User: My nanobody covers a patch of a BrnT family toxin where hydrophobic strands meet a helix, beside a charged loop. How should I read the effects of editing it?

Target: MKIEFDEEKRQRTLADRGLDFADATLVFDGPKFTVLDDREDYGEERFLTLGYLGDRLVAIIWTPRGAARRVISMRKCIDRERRKFRRFVGRSG

Starting binder: ELQLVESGGGLVQAGGSLTVSCAASGFTIGDKPMGWSRQAPGKERELVAAIEAGDNTFYADTVKGRFTISRDNAKNTLYLQMNSLKPEDTAMYYCAAIILEREGGYYYFDVYWGQGTQVTVSG

Backbone model:
């Protein structure tokens, strides 16, 4: 999976949250679920992907760019989201 | 009010086939991530098949090639076609949907579950 991002935002997110946008490919290539983010008119299609980076469940907001995905934001999921997601995916794999 | 109602479970012989259905009401299934999880007695619930935006699918290794997930948006219904059934497929099968919600400026995932339908494979 090819990805794009704003380098300055990547560095800020890494400094503030300990999450690197460059690692999004590890989430996209692993077990994950993607939801269309249609709650607002962004002027573009936005998607939110829930998946694992190591042992951490993360949420990635992204938008398509041809064959690539542009990563807009990345955060850790809160305890409620982790519990709900774990119940949904179970112990597969 | 969001509801998921499973049907189509029953007793089937090993090697047989069965289709279970999940009818949604109170929301449009659209391209929301949905899936089928199963729970055998004394076991943890496990995801066996899922479908998400763009109709991408996931299958657990134990069911690959035998199970097919699909949805019919016109009927607002999710399906699981189960072929070549084995006794170890015996379980309660639950339909689930991932819904994106907003509270106080934050976006959260929630998961809605049906009540389940029992599939029993004898043989």
């Amino acid at each position: 999976m090819k990805i794009e991002f704003d380098e300055e935002k990547r560095q800020r997110t890494l400094a503030d949250r300990g999450l690197d946008f460059a690692d999004a490919t590890l989430v996209f290539d692993g077990p994950k679920f993607t939801v269309l983010d249609d709650r607002e008119d962004y002027g573009e299609e936005r998607f939110l992907t829930l998946g694992y980076l190591g042992d951490r469940l993360v949420a990635i907001i992204w938008t398509p760019r041809g064959a690539a995905r542009r990563v807009i934001s990345m955060r850790k999921c809160i305890d409620r989201e982790r519990r709900k997601f774990r119940r949904f995916v179970g112990r597969s794999g | 009010e969001l509801q998921l109602v499973e049907s189509g479970g029953g007793l089937v012989q090993a090697g047989g086939s069965l289709t279970v259905s999940c009818a949604a009401s109170g929301f449009t299934i659209g391209d929301k991530p949905m899936g089928w999880s199963r729970q055998a007695p004394g076991k943890e619930r496990e995801l066996v098949a899922a479908i998400e935006a763009g109709d991408n699918t996931f299958y657990a290794d134990t069911v690959k090639g035998r199970f097919t997930i699909s949805r019919d948006n016109a009927k607002n219904t999710l399906y699981l076609q189960m072929n070549s059934l084995k006794p170890e497929d015996t379980a309660m099968y639950y339909c689930a949907a991932i819904i994106l919600e907003r509270e106080g400026g934050y976006y959260y995932f929630d998961v809605y579950w049906g009540q389940g339908t029992q599939v029993t494979v004898s043989g």

Advisor: All structures and binding outcomes here are computed, not measured. Each step is compared with the parent sequence, the best design so far. Numbering runs sequentially along each chain, not by an antibody scheme.

User: P33T with I98G: good idea or bad idea for binding?

Advisor: Bad idea; predicted binding drops. In the parent, CDR1's Pro33 rests on target Phe33 and Val35, and CDR3's Ile98 on target Phe33 and Phe88. The variant has no reliable placement. Lost hydrophobic packing is plausible, but either edit could be responsible.

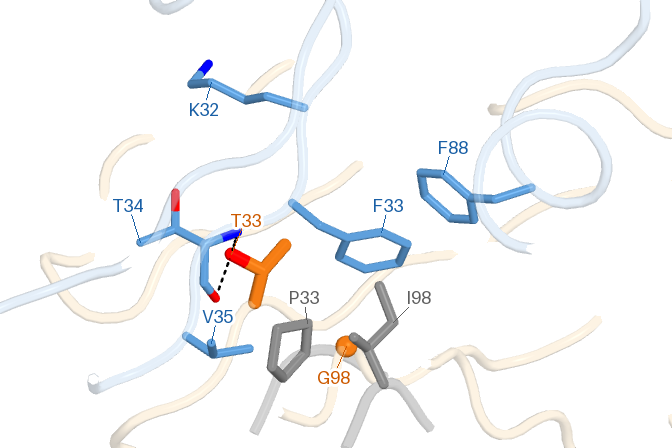
P33T and I98G near target Phe33, Val35 and Phe88, with old side chains gray, new ones orange and target residues blue. Each close-up shows one of several predicted models, with close polar atoms joined by dashes; the text counts only contacts that most of the models share.

User: True or false: with N56I and L100I, the binder no longer binds as well as the parent sequence.

Advisor: False; it is predicted to bind about as well. CDR2 position 56 makes no lasting contact either way. In CDR3, Ile100 keeps target Val35 and trades Arg39 for Leu48, suggesting that a similar aliphatic side chain fits. The parent stays.

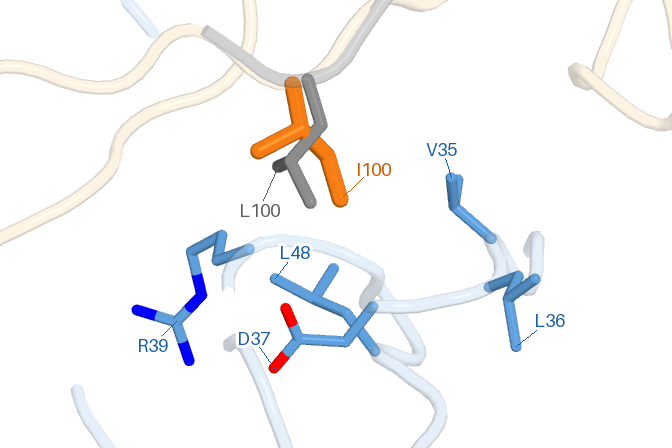
L100I beside target Val35, Arg39 and Leu48.

User: Say whether P33E with Y107L raises binding.

Advisor: It doesn't; it lowers predicted binding. CDR3's Tyr107 lies against target Arg39, hydrogen-bonds to Glu40 and reaches Arg75 through its backbone. The variant's position is uncertain. Leucine lacks the hydroxyl, and glutamate brings charge to Pro33's hydrophobic site; either might matter.

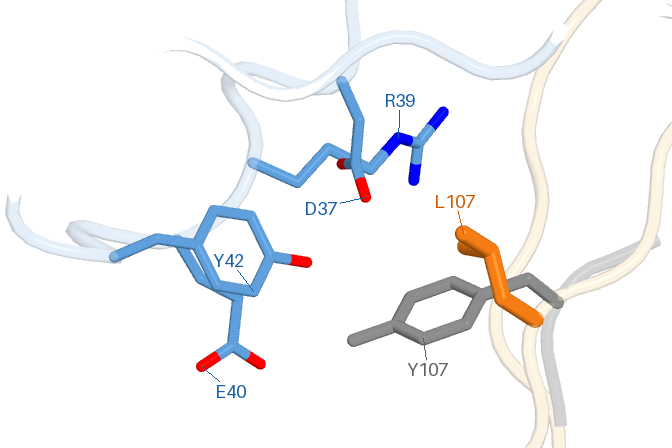
Y107L near target Arg39 and Glu40.

User: If we introduce D31L and G35M, should we expect improvement?

Advisor: No, expect a decline. In CDR1, Asp31 grazes target Leu36 and Gly35 grazes target Phe88. No dependable complex emerges, perhaps because methionine needs room that glycine does not.

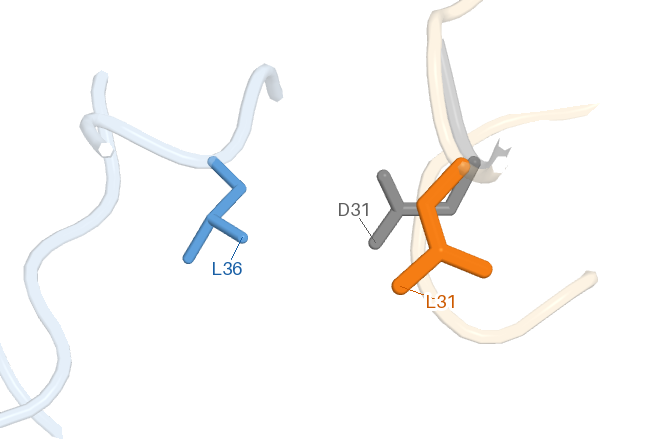
D31L, laid onto the parent's pose, beside target Leu36.

User: G35E with Y108I: good idea or bad?

Advisor: Bad; predicted binding falls sharply, with no clear binding mode. Glutamate may crowd the space beside target Phe88 and bury a charge, while CDR3 loses the Tyr108 ring that leans on target Glu81.

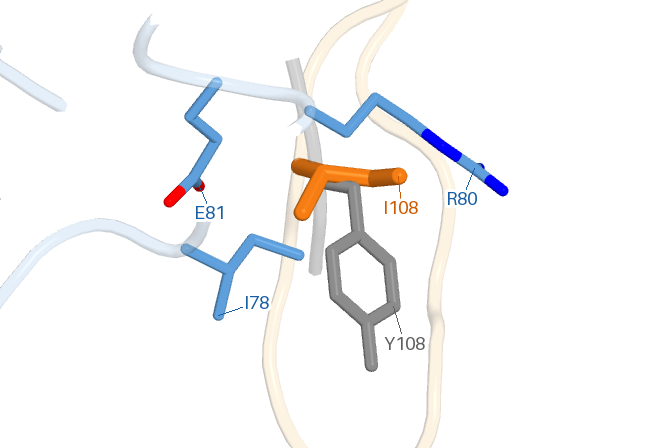
Y108I near target Arg80 and Glu81.

User: True or false: G35L with L100W binds less well than the parent.

Advisor: True, far less well in the predictions, which settle on no arrangement. Both edits add bulk, near target Phe88 and where binder Leu100 meets target Val35 and Arg39. These Gly35 replacements suggest a tight space, though each comes with another edit.

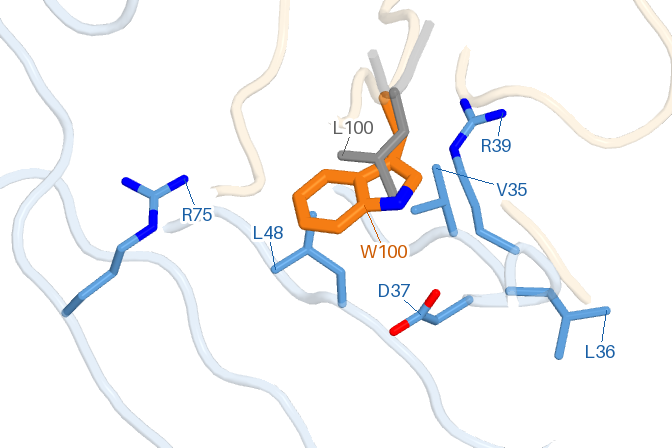
L100W among target Val35, Arg39 and Leu48.

User: Say whether V111Q raises binding.

Advisor: It doesn't; modelled binding is much lower. CDR3's Val111 nestles against Lys84 and Phe88 on the target helix, and the variant cannot be placed reliably. A longer, polar side chain probably suits that nonpolar contact poorly.

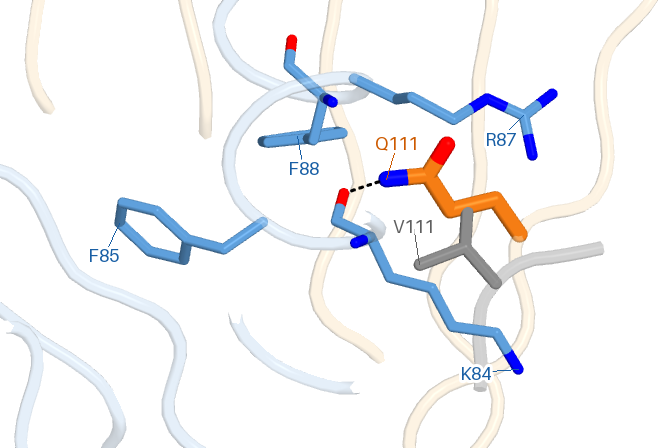
V111Q beside target Lys84 and Phe88.

User: Should we expect E52Y to improve the binder?

Advisor: No, expect a steep decline. CDR2's Glu52 hydrogen-bonds to the backbone of target Thr34. With tyrosine the docking is uncertain, possibly because a bulky ring cannot reproduce that bond to the strand.

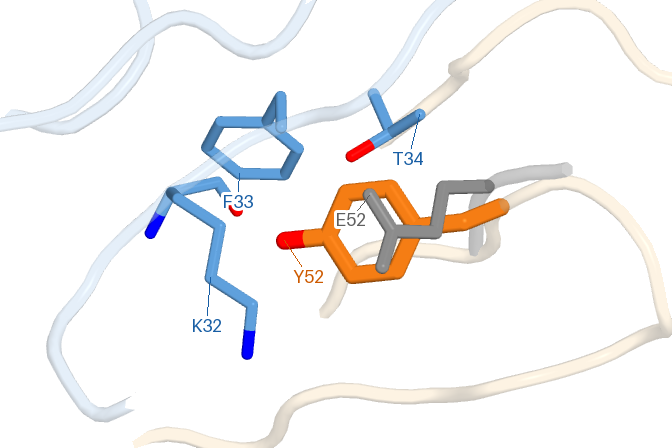
E52Y, laid onto the parent's pose, near target Phe33 and Thr34.

User: D110Q: good idea or bad?

Advisor: Bad; computed affinity drops. CDR3's Asp110 forms salt bridges with target Arg80 and Lys84. Glutamine touches and hydrogen-bonds to that lysine, which apparently does not repay the lost charge pairing.

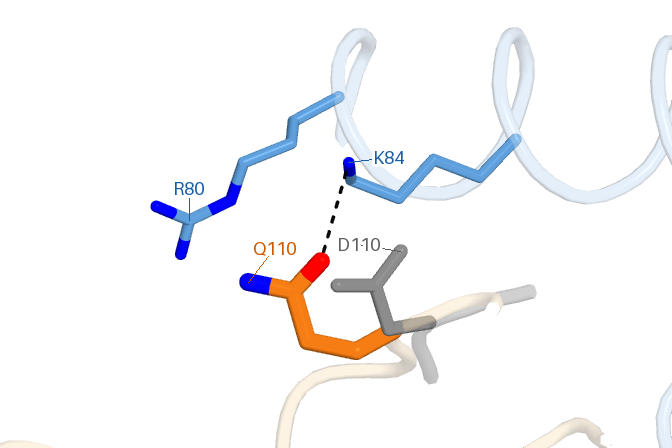
D110Q beside target Arg80 and Lys84.

User: True or false: M34A with I98A weakens binding.

Advisor: True, greatly, by prediction, and no trustworthy complex forms. CDR1's Met34 only brushes target Phe88, while binder Ile98 spans target Phe33 and Phe88. The alanines may hollow out the interface or the nanobody itself.

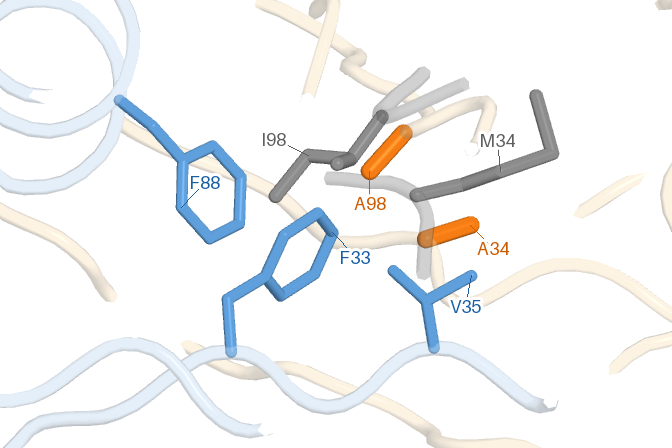
I98A and M34A near target Phe33, Val35 and Phe88.

User: Say whether G30R with D31K raises binding.

Advisor: It does in the predictions, and both edits enter the parent sequence. Where Asp31 only skims target Leu36, Lys31 pairs backbones with it, lies against Leu36 and Phe47, and forms a salt bridge with target Glu45. Arg30 lightly touches target Leu36 and Glu45, where glycine has no steady contact.

Binder Thr28 and Lys32 also engage target Asp38, although framework Leu47 leaves target Phe88. Positive charge in CDR1 seems to suit this acidic loop, but neither edit is isolated.

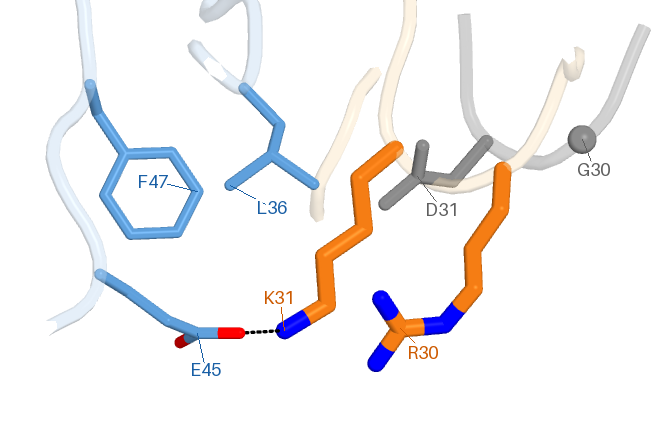
D31K and G30R beside target Leu36, Glu45 and Phe47.

User: If we introduce Y107Q and F109Q, should we expect improvement?

Advisor: No, expect a large decline. Binder Tyr107 holds target Arg75 through its backbone. CDR3's Phe109 contacts target Leu50, Glu81 and Phe85, with a backbone bond to Glu81. The variant finds no secure placement; two long polar side chains may cover this largely hydrophobic area badly.

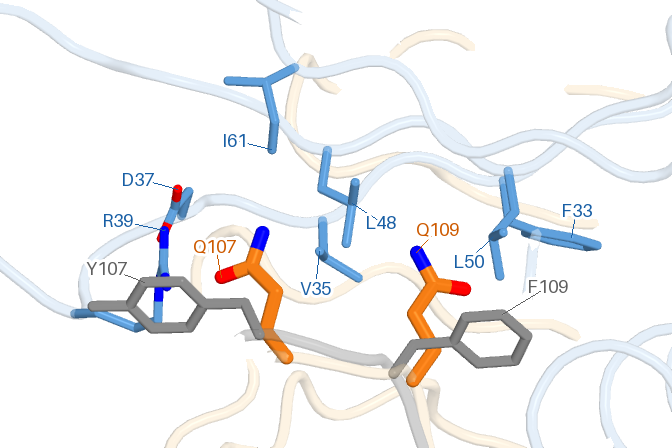
F109Q and Y107Q near target Leu48, Leu50 and Ile61.

User: R102T with F109L: good idea or bad?

Advisor: Bad; predicted binding drops. CDR3's Arg102 brushes target Arg39 and Glu40, and threonine only Arg39. Leu109 keeps the backbone bond and adds target Val35 and Leu48, but the binder shifts. Its Tyr107 gains contacts, while its Leu47, Ala96 and Leu100 lose target Val89, Phe88 and Val35 respectively. Those losses may outweigh the gains.

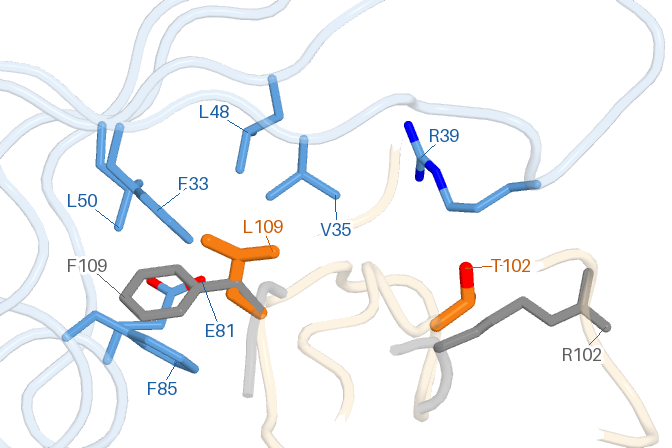
F109L and R102T near target Arg39, Leu48, Leu50 and Phe85.

User: True or false: L100R with F109N falls short of the parent.

Advisor: True; predicted binding is far weaker, and the complex is unresolved. Binder Leu100 now sits against target Val35, Asp37 and Leu48. Replacing it and Phe109 with charged and polar groups probably strips hydrophobic cover from the strands.

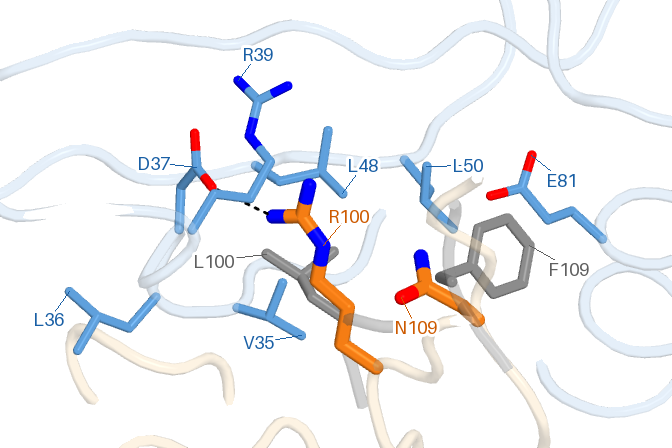
L100R and F109N near target Val35, Leu48 and Leu50.

User: Say whether E52Q with F109V raises binding.

Advisor: It doesn't; it lowers modelled binding. Glu52 only grazes target Phe33 and Thr34 in this parent, whereas Gln52 meets Phe33 and bonds to target Lys32's backbone. Val109 trades target Phe85 for Leu48, and binder Leu100 loses target Val35. These mixed changes don't clearly explain the decline.

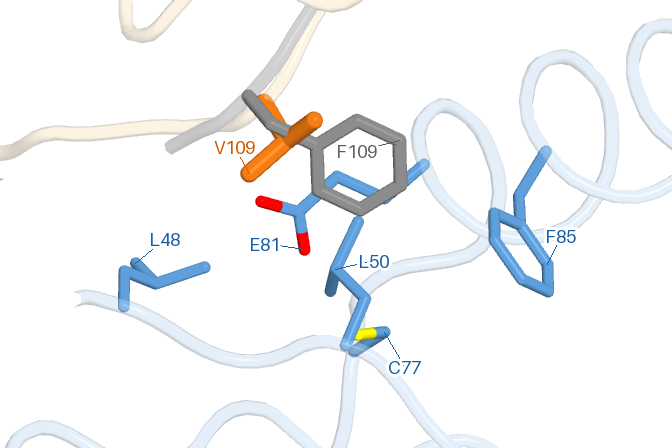
F109V among target Leu48, Leu50, Glu81 and Phe85.

User: Should we expect I98W with V111L to help?

Advisor: No, expect much weaker binding. Binder Ile98 fits against target Leu50 and Phe88, and Val111 against target Lys84 and Phe88. Both replacements stay hydrophobic, yet no convincing fit emerges, which suggests crowding.

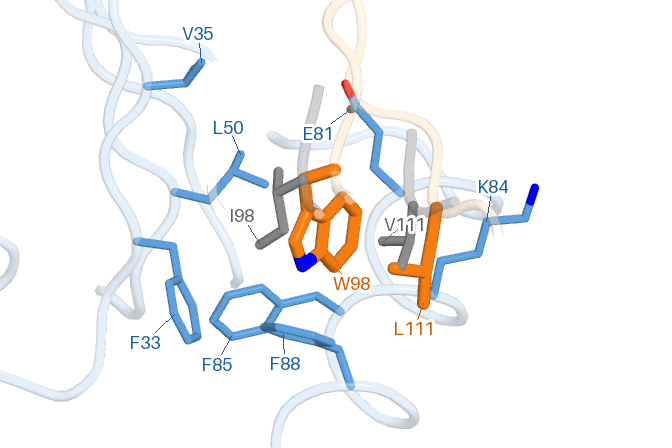
I98W and V111L near target Leu50, Lys84 and Phe88.

User: Y107L with D110N: good idea or bad?

Advisor: Good idea; predicted affinity rises, and both edits carry forward. Leu107 keeps the backbone bond to target Arg75 and adds packing against Leu48 and Ile61. Asn110 replaces the salt bridge to target Lys84 with a hydrogen bond, and binder Arg102 gains one to target Tyr42.

The added hydrophobic contact may help, but the credit can't be divided. Y107L also features in the decline with P33E, so its context seems to matter.

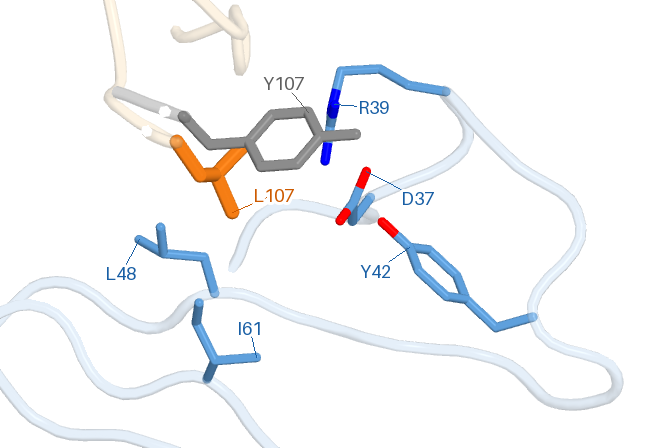
Y107L near target Tyr42, Leu48 and Ile61.

User: True or false: with E52F, the binder no longer matches the parent.

Advisor: True, it is predicted to bind less well. Phenylalanine keeps glutamate's contact with target Phe33 but loses the bond to Thr34's backbone. Binder Ala53 also loses its backbone pairing with target Thr34, and Ile98 leaves target Leu50. A ring appears to be a poor substitute for those hydrogen bonds.

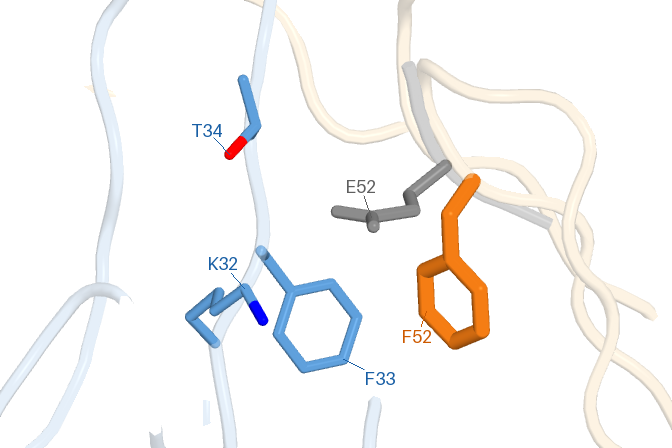
E52F beside target Phe33 and Thr34.

User: Say whether F109T raises binding.

Advisor: It does, by prediction, and it joins the parent sequence. Thr109 gives up target Phe85 but touches Leu48 and Leu50, keeps the backbone bond to Glu81 and adds another hydrogen bond to it. Binder Leu107 loses target Ile61.

Threonine plausibly suits this boundary by offering a methyl to the leucines and a hydroxyl to the glutamate. Leucine and valine lack the hydroxyl, and glutamine and asparagine the methyl, though those variants all carry other edits.

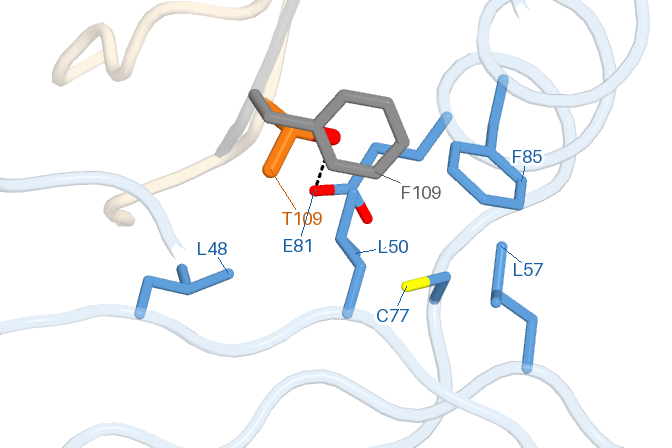
F109T among target Leu48, Leu50 and Glu81.

User: Which design comes out best?

Advisor: The one carrying G30R, D31K, Y107L, F109T and D110N. It is predicted to bind far better than the start, with a confidently modelled interface.

Final binder: ELQLVESGGGLVQAGGSLTVSCAASGFTIRKKPMGWSRQAPGKERELVAAIEAGDNTFYADTVKGRFTISRDNAKNTLYLQMNSLKPEDTAMYYCAAIILEREGGYLYTNVYWGQGTQVTVSG

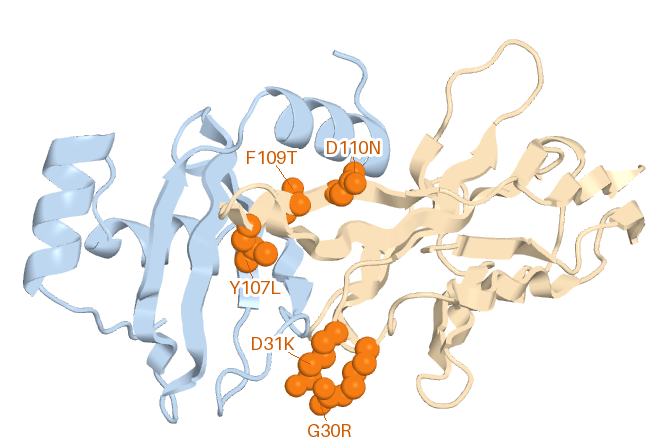
The final complex, target pale blue and binder pale orange, with side chains that differ from the start as orange spheres.

User: What does this target want from a binder?

Advisor: The predictions favor a closely fitted hydrophobic center: binder Pro33, Ile98 and Leu100 over the target's strands, and Ala96, Val111 and Trp113 around target Phe88.

Around it, they favor positive side chains at binder 30 and 31 facing target Glu45, and binder Glu52 and Ala53 bonding to target Thr34's backbone. In CDR3, they favor small, hydroxyl-bearing Thr109 beside target Glu81, and aliphatic Leu107 together with neutral Asn110.

They disfavor aromatic rings at binder 52 and glutamine at 110 or 111. Less certainly, since the evidence comes from paired edits, they disfavor replacing binder Pro33 or Gly35, shrinking or enlarging Ile98, and putting bulk or charge at 100.